# Interface edits in a minibinder against a Bradyrhizobium DUF2158 protein

The target is a DUF2158 domain-containing protein from Bradyrhizobium.

Target sequence: MDLKAGDVVMLKSGGQPLTVAEVKDNEVLCLWMGMEGELFRQTLPLAVLVQVEEDDEDDEDEDDDEE

Starting minibinder: DDDDDDDDDDDDKIKKKIIILQNKLYTLILLIKEAVNDGDKINLKDMSLEELEELIEDLEEEADDDLKKFVKIAKKVIKKLEKLIKKLQ

Structure prediction before any mutation:
């Protein structure tokens, strides 16, 4: 599984989407916003996460040579 | 043009993608705000995409190199949200 900062995952049991902040070994630091606008963060095992399908759009070329 | 495609079913998929991207955007903004020691409460859900983009640019001025990658990701999320909302009309 190729997770990186900015990817979206969710628990295999369901629930809201989580945003990945950091990946280490088999653990993923996940972030989400609470109902009151709080930032929650928690490290979760890879084994309980699935990657959420984002859109298929290409990541537009971000090369810095466009100037 | 006059092509018949299944746009009607795609609206539900687009709405789901918007919800996912909105959650991602709010979370990234909160992460950046916390890192720059901005403790102000802000109702991100009340803000338009334009207002959110302006907030991100303000936060970018204070962001470290580590935070700039999250700022870049948040800006891309805003672009994706604009495209998806445009498809819904």
């Amino acid at each position: 599984m190729d997770l990186k900062a900015g990817d979206v995952v969710m628990l295999k049991s369901g629930g809201q989407p989580l945003t990945v902040a950091e990946v280490k070994d088999n653990e993923v630091l996940c972030l989400w916003m609470g109902m009151e606008g709080e930032l929650f963060r928690q490290t979760l095992p890879l084994a309980v996460l699935v990657q959420v399908e984002e859109d298929d759009e290409d990541d537009e070329d971000e090369d810095d040579d466009e100037e | 043009d006059d092509d018949d495609d299944d746009d009607d079913d795609d609206d539900d998929k687009i709405k789901k993608k918007i919800i996912i991207l909105q959650n991602k955007l709010y979370t990234l903004i909160l992460l950046i705000k916390e890192a720059v020691n901005d403790g102000d409460k802000i109702n991100l859900k009340d803000m338009s995409l334009e207002e959110l983009e302006e907030l991100i640019e303000d936060l970018e001025e204070e962001a470290d190199d580590d935070l700039k990658k999250f700022v870049k990701i948040a800006k891309k999320v805003i672009k994706k949200l604009e495209k998806l909302i445009k498809k819904l009309q």

All structures and outcomes described here come from computed predictions rather than measurements.

## Lys17Leu/Asn23Gln/Lys45Arg/Asp64Pro

The Lys17Leu/Asn23Gln/Lys45Arg/Asp64Pro mutant is predicted to bind more avidly than the starting design. In helix 1, Leu17 lies along target Glu54, Asp55 and Asp56, where lysine met only Asp55. Loop residue Arg45 stays against target Met33 and adds hydrogen bonds to the Gly34 and Met35 backbone. Gln23 only grazes the target and Pro64 makes no lasting contact, so Leu17 and Arg45 are the likelier contributors. All four edits are carried forward.

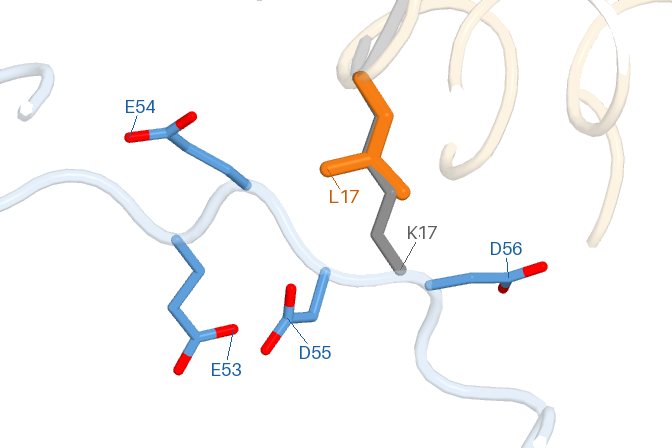
Lys17Leu beside target Glu53 to Asp56, with the old binder overlaid on the new pose (old side chain gray, new orange, target blue). Throughout, dashed lines are the polar contacts of just the one model drawn; the text follows the consensus of the predictions, so the two can differ.

## Leu17Tyr/Leu21Ile/Gln23Arg/Tyr26Glu

With Leu17Tyr/Leu21Ile/Gln23Arg/Tyr26Glu applied, predicted binding is reduced. Tyr17 gains a hydrogen bond to the target Asp55 backbone but loses Asp56, while Ile21 gives up target Glu54. Glu26 replaces an aromatic ring with a charge beside hydrophobic target Met33, plausibly a poor match.

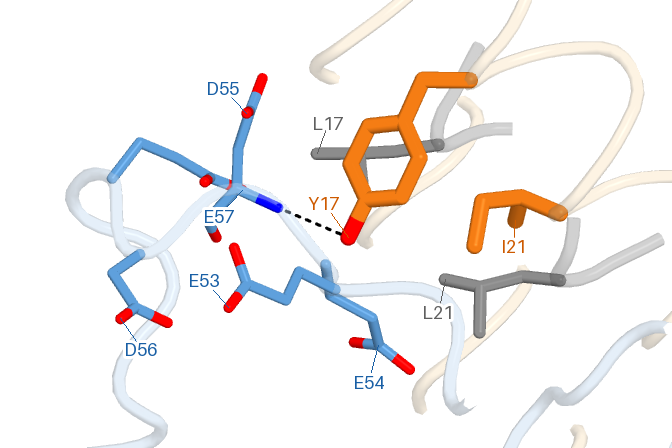
Leu17Tyr/Leu21Ile with target Glu53 to Glu57.

## Lys13Arg/Leu31Tyr

Lys13Arg/Leu31Tyr leaves the modelled binding about the same. In helix 1, Tyr31 keeps leucine's contacts with target Leu31 and Leu39 and adds Ala21, while Arg13 brushes the target's acidic tail. These additions bring no evident benefit, and the mutant is set aside.

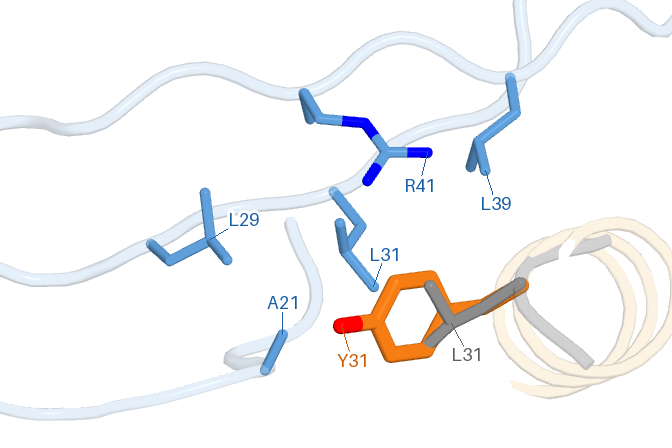
Leu31Tyr with target Ala21, Leu31 and Leu39.

## Glu34Ser/Arg45Glu

The Glu34Ser/Arg45Glu mutant is expected to bind much as the best design so far does. Ser34, in helix 1, loses the salt bridge to target Arg41. Glu45 still meets target Met33 but drops the backbone hydrogen bonds. Both interactions therefore seem dispensable here, although Glu34 and Arg45 are retained.

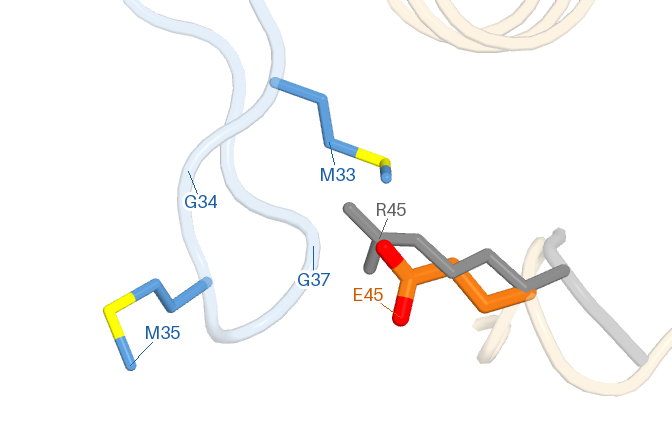
Arg45Glu with target Met33, Gly34 and Met35.

## Gln23Arg/Phe70Leu

With Gln23Arg/Phe70Leu applied, binding is predicted to weaken. Phe70, in helix 3, rests on target Ala5 and Ala21, whereas the smaller leucine holds neither. Arg23, like glutamine, only skims the surface. Lost ring packing is a plausible cause, but Arg23 also appears in an earlier unfavorable mutant.

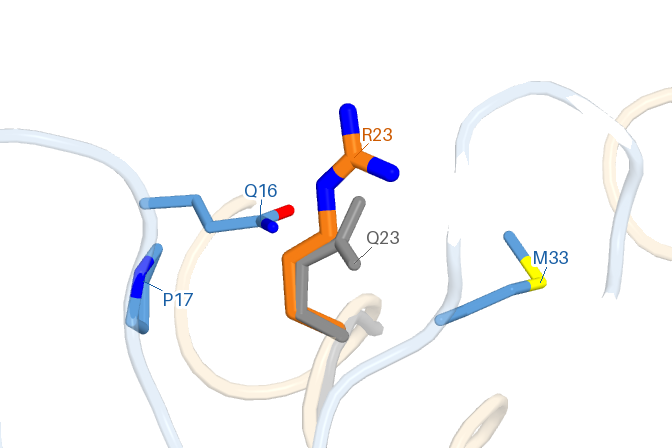
Gln23Arg with target Gln16, Pro17 and Met33.

## Leu30Phe/Glu34Gln/Arg45Asp/Phe70Asn

Leu30Phe/Glu34Gln/Arg45Asp/Phe70Asn makes computed binding far worse. The binder cannot be placed reliably, so its new contacts are unknown. The edits may disturb two nonpolar patches together: that of Leu30 on target Met33 and Leu39, and that of Phe70 on target Ala5 and Ala21.

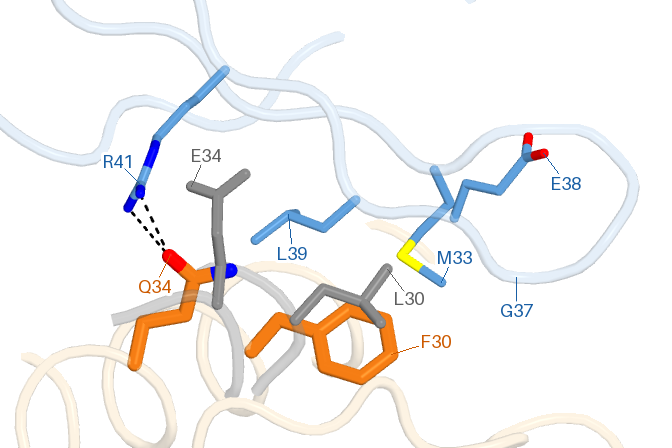
Leu30Phe/Glu34Gln with target Met33, Leu39 and Arg41.

## Lys24His/Leu30Gly/Glu34Asn/Arg45Lys

The Lys24His/Leu30Gly/Glu34Asn/Arg45Lys mutant is predicted to bind less avidly than the best design so far. In helix 1, His24 keeps the hydrogen bond to the target Gly6 backbone and adds one to Thr19, but forfeits the Glu54 salt bridge. Gly30 removes most packing against target Met33 and Leu39 and may loosen the helix. Asn34 and Lys45 retain only faint contacts.

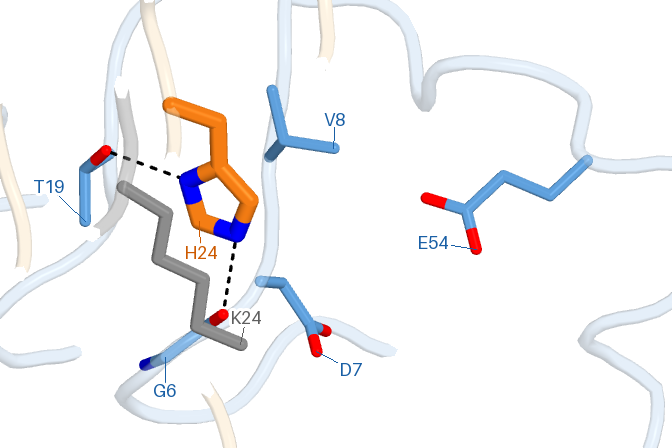
Lys24His with target Gly6, Val8, Thr19 and Glu54.

## Leu17Phe/Leu30Tyr

With Leu17Phe/Leu30Tyr applied, expected binding is reduced. Phe17 trades target Asp56 for Glu53, and Tyr30 adds target Gly37. However, binder Thr27 loses target Trp32, and binder Arg45 no longer packs against target Met33, suggesting that the larger rings unsettle the surrounding fit.

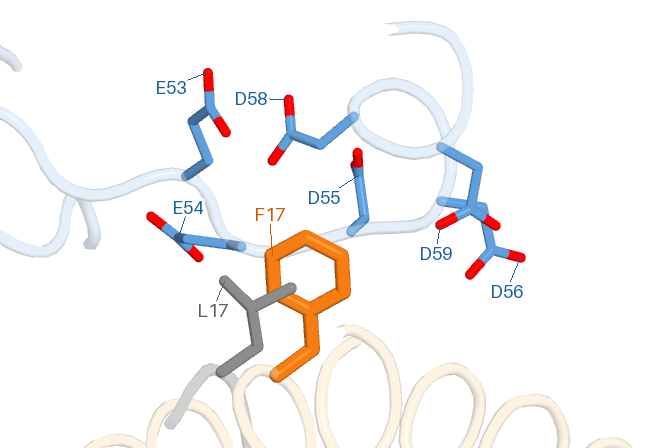
Leu17Phe with target Glu53 to Asp56.

## Thr27Phe/Leu30Tyr/Lys83Tyr/Lys87His

Thr27Phe/Leu30Tyr/Lys83Tyr/Lys87His makes predicted binding much poorer, and no dependable model of the complex emerges. Thr27, in helix 1, ordinarily sits against target Thr19, Leu31 and Trp32, where a phenyl ring may not fit. Replacing Lys87 in helix 3 also removes a salt-bridge partner for target Asp56 and Asp58.

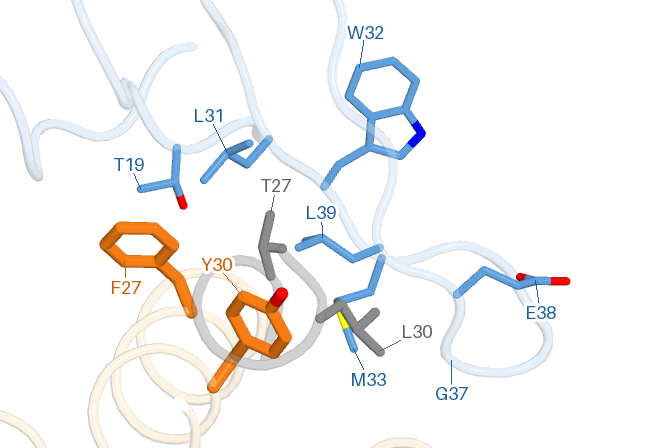
Thr27Phe/Leu30Tyr with target Thr19, Leu31, Trp32, Met33 and Leu39.

## Lys13Arg/Leu31Ile/Leu44Lys/Lys76Ala

The Lys13Arg/Leu31Ile/Leu44Lys/Lys76Ala mutant is expected to bind less tightly. Arg13 gains a salt bridge to target Asp56, Ile31 keeps leucine's partners, loop residue Lys44 settles against target Met33, and position 76 remains free of contacts. Binder Leu28 and Arg45 lose packing against target Thr19 and Met33, respectively. These mixed changes do not clearly explain the decline.

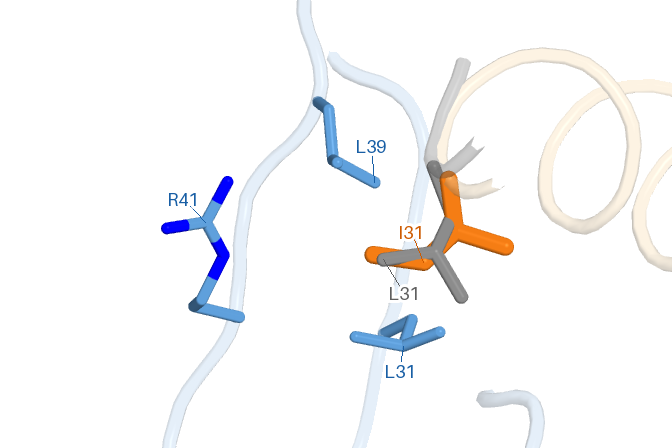
Leu31Ile with target Leu31, Leu39 and Arg41.

## Asp10Gln/Ile19Trp/Leu21Asn/Leu31Tyr

With Asp10Gln/Ile19Trp/Leu21Asn/Leu31Tyr applied, predicted binding is enhanced. Trp19 reaches target Pro17, which isoleucine did not, a common pairing of aromatic and proline rings. Asn21 replaces packing against target Glu54 with a hydrogen bond to its backbone. Tyr31 again adds target Ala21, while Gln10 stays off the interface. Because Tyr31 appears earlier in a neutral mutant, Trp19 and Asn21 may matter more, though neither is isolated. All four helix 1 edits join the best design so far.

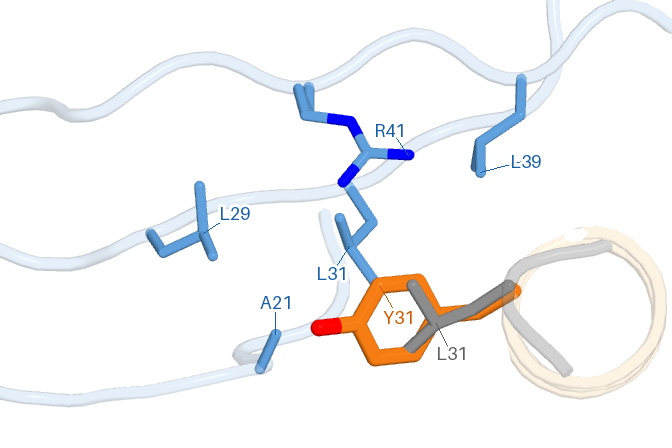
Leu31Tyr with target Ala21, Leu29, Leu31 and Leu39.

## Asn21Arg/Arg45Glu/Lys69Arg/Lys83Ser

Asn21Arg/Arg45Glu/Lys69Arg/Lys83Ser makes modelled binding worse. Arg21 exchanges the backbone bond to target Glu54 for a salt bridge, while binder Lys80 loses its own bridge to that residue. Ser83 abandons target Asp59, Glu45 again drops its hydrogen bonds, and Arg69 stays marginal. Weaker pairing between helix 3 and the acidic tail may contribute.

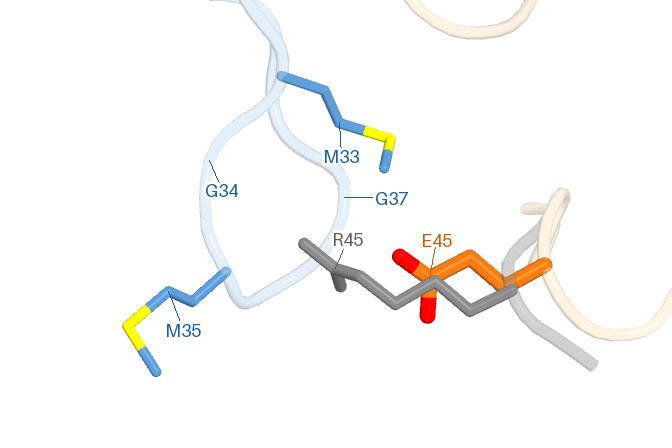
Arg45Glu with target Met33, Gly34, Met35 and Gly37.

## Leu28Phe/Tyr31Ile/Ile42Pro/Leu44Ala

The Leu28Phe/Tyr31Ile/Ile42Pro/Leu44Ala mutant is predicted to bind far less avidly. In helix 1, Phe28 keeps target Thr19 and adds Gly6, but Ile31 loses target Ala21. Binder Thr27 loses its hydrogen bond to target Met33, and two salt bridges to the tail disappear. Pro42 and Ala44 make no stable contact but might reshape the binder's loop.

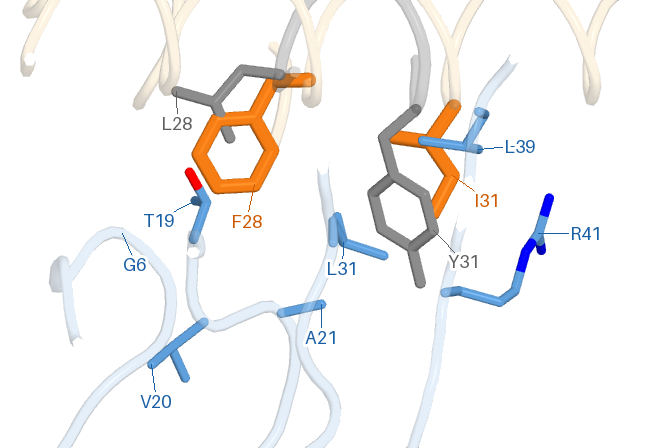
Leu28Phe/Tyr31Ile with target Gly6, Thr19, Ala21, Leu31 and Leu39.

## Ile20Met/Leu30Phe/Glu34Ile/Arg45Tyr

With Ile20Met/Leu30Phe/Glu34Ile/Arg45Tyr applied, computed binding falls sharply. Position 20, in helix 1, shifts from target Val52 to Val8 and Glu54, and neighboring Asn21 loses its hydrogen bond. Ile34 and Tyr45 surrender their predecessors' polar contacts, a loss tolerated earlier. Phe30 gains no partner over leucine, so its bulk or the shift at Met20 may be responsible.

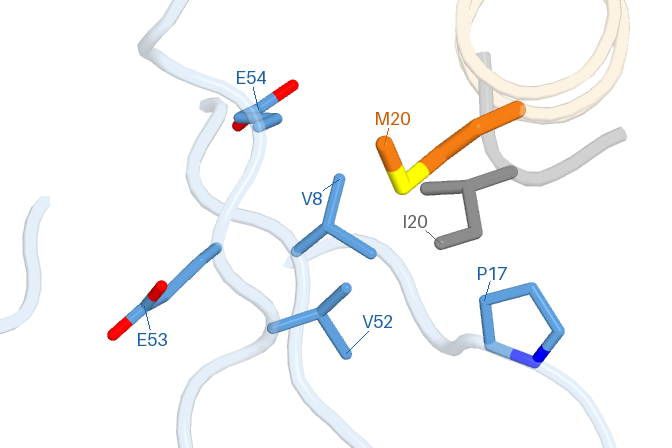
Ile20Met with target Val8, Val52 and Glu54.

## Leu67Ser/Lys83Arg

Leu67Ser/Lys83Arg makes predicted binding better. Where Lys83 paired with target Asp59, Arg83 forms salt bridges with target Asp55, Asp56 and Glu57, plausibly because its broad guanidinium group can engage several carboxylates. Position 67 has no persistent target contact before or after, although an indirect effect remains possible. Both helix 3 edits are carried forward.

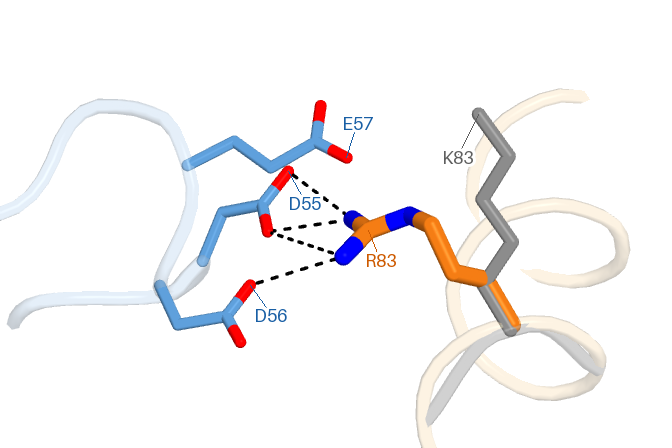
Lys83Arg with target Asp55, Asp56 and Glu57, the old binder overlaid on the new pose.

## Gln23Ala/Glu34Val/Arg83Tyr/Lys87Tyr

The Gln23Ala/Glu34Val/Arg83Tyr/Lys87Tyr mutant is expected to bind less avidly than the best design so far. Ala23 largely withdraws from target Pro17, and Val34 cannot pair with target Arg41. The two neutral tyrosines lose the salt bridges that Arg83 and Lys87 made to the acidic tail, probably the greater cost.

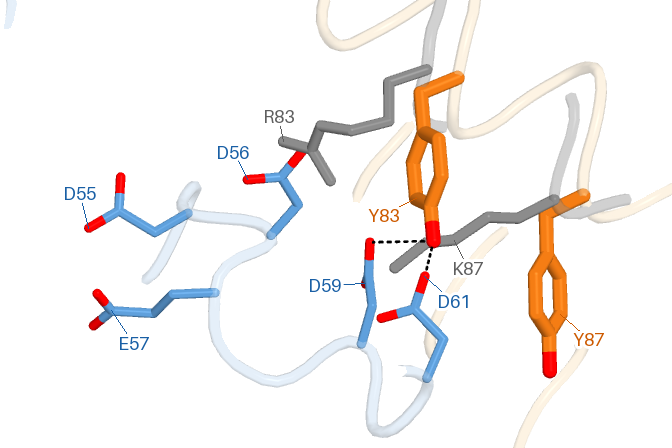
Arg83Tyr/Lys87Tyr with target Asp55, Asp56 and Glu57.

## The final design and what the predictions favor

The best design overall is the Leu67Ser/Lys83Arg mutant, which also carries Lys17Leu/Asn23Gln/Lys45Arg/Asp64Pro and Asp10Gln/Ile19Trp/Leu21Asn/Leu31Tyr. It is predicted to bind far better than the start, through a confidently modelled interface.

Final sequence: DDDDDDDDDQDDKIKKLIWINQQKLYTLILYIKEAVNDGDKINLRDMSLEELEELIEDLEEEAPDDSKKFVKIAKKVIKKLERLIKKLQ

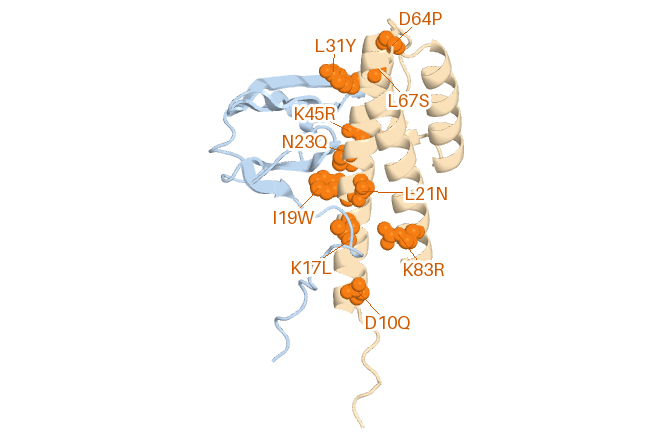
The final complex, with the target pale blue, the binder pale orange and side chains that differ from the start as orange spheres.

The predictions favor a closely fitting, largely nonpolar face against the target's strands. Compact Thr27 and aliphatic Leu30 on the binder cover target Leu31, Trp32, Met33 and Leu39, with binder Ile20 and Leu28 meeting target Val8 and Thr19. Aromatic rings suit the surrounding positions: Trp19 on target Pro17, Tyr26 on target Met33, and Tyr31 and Phe70 on target Ala21.

Along the target's acidic tail, they favor packing from binder Leu17, a hydrogen bond from Asn21, and positive side chains at 24, 80, 83 and 87, notably arginine at 83. The polar contacts of binder Glu34 and Arg45 appear less essential.

They disfavor mutants with an aromatic residue at binder position 17, 27, 28 or 30, glycine at 30, isoleucine at 31, a smaller residue at 70, or neutral residues at 83 and 87. Because every mutant combines several edits, each of these preferences remains an inference.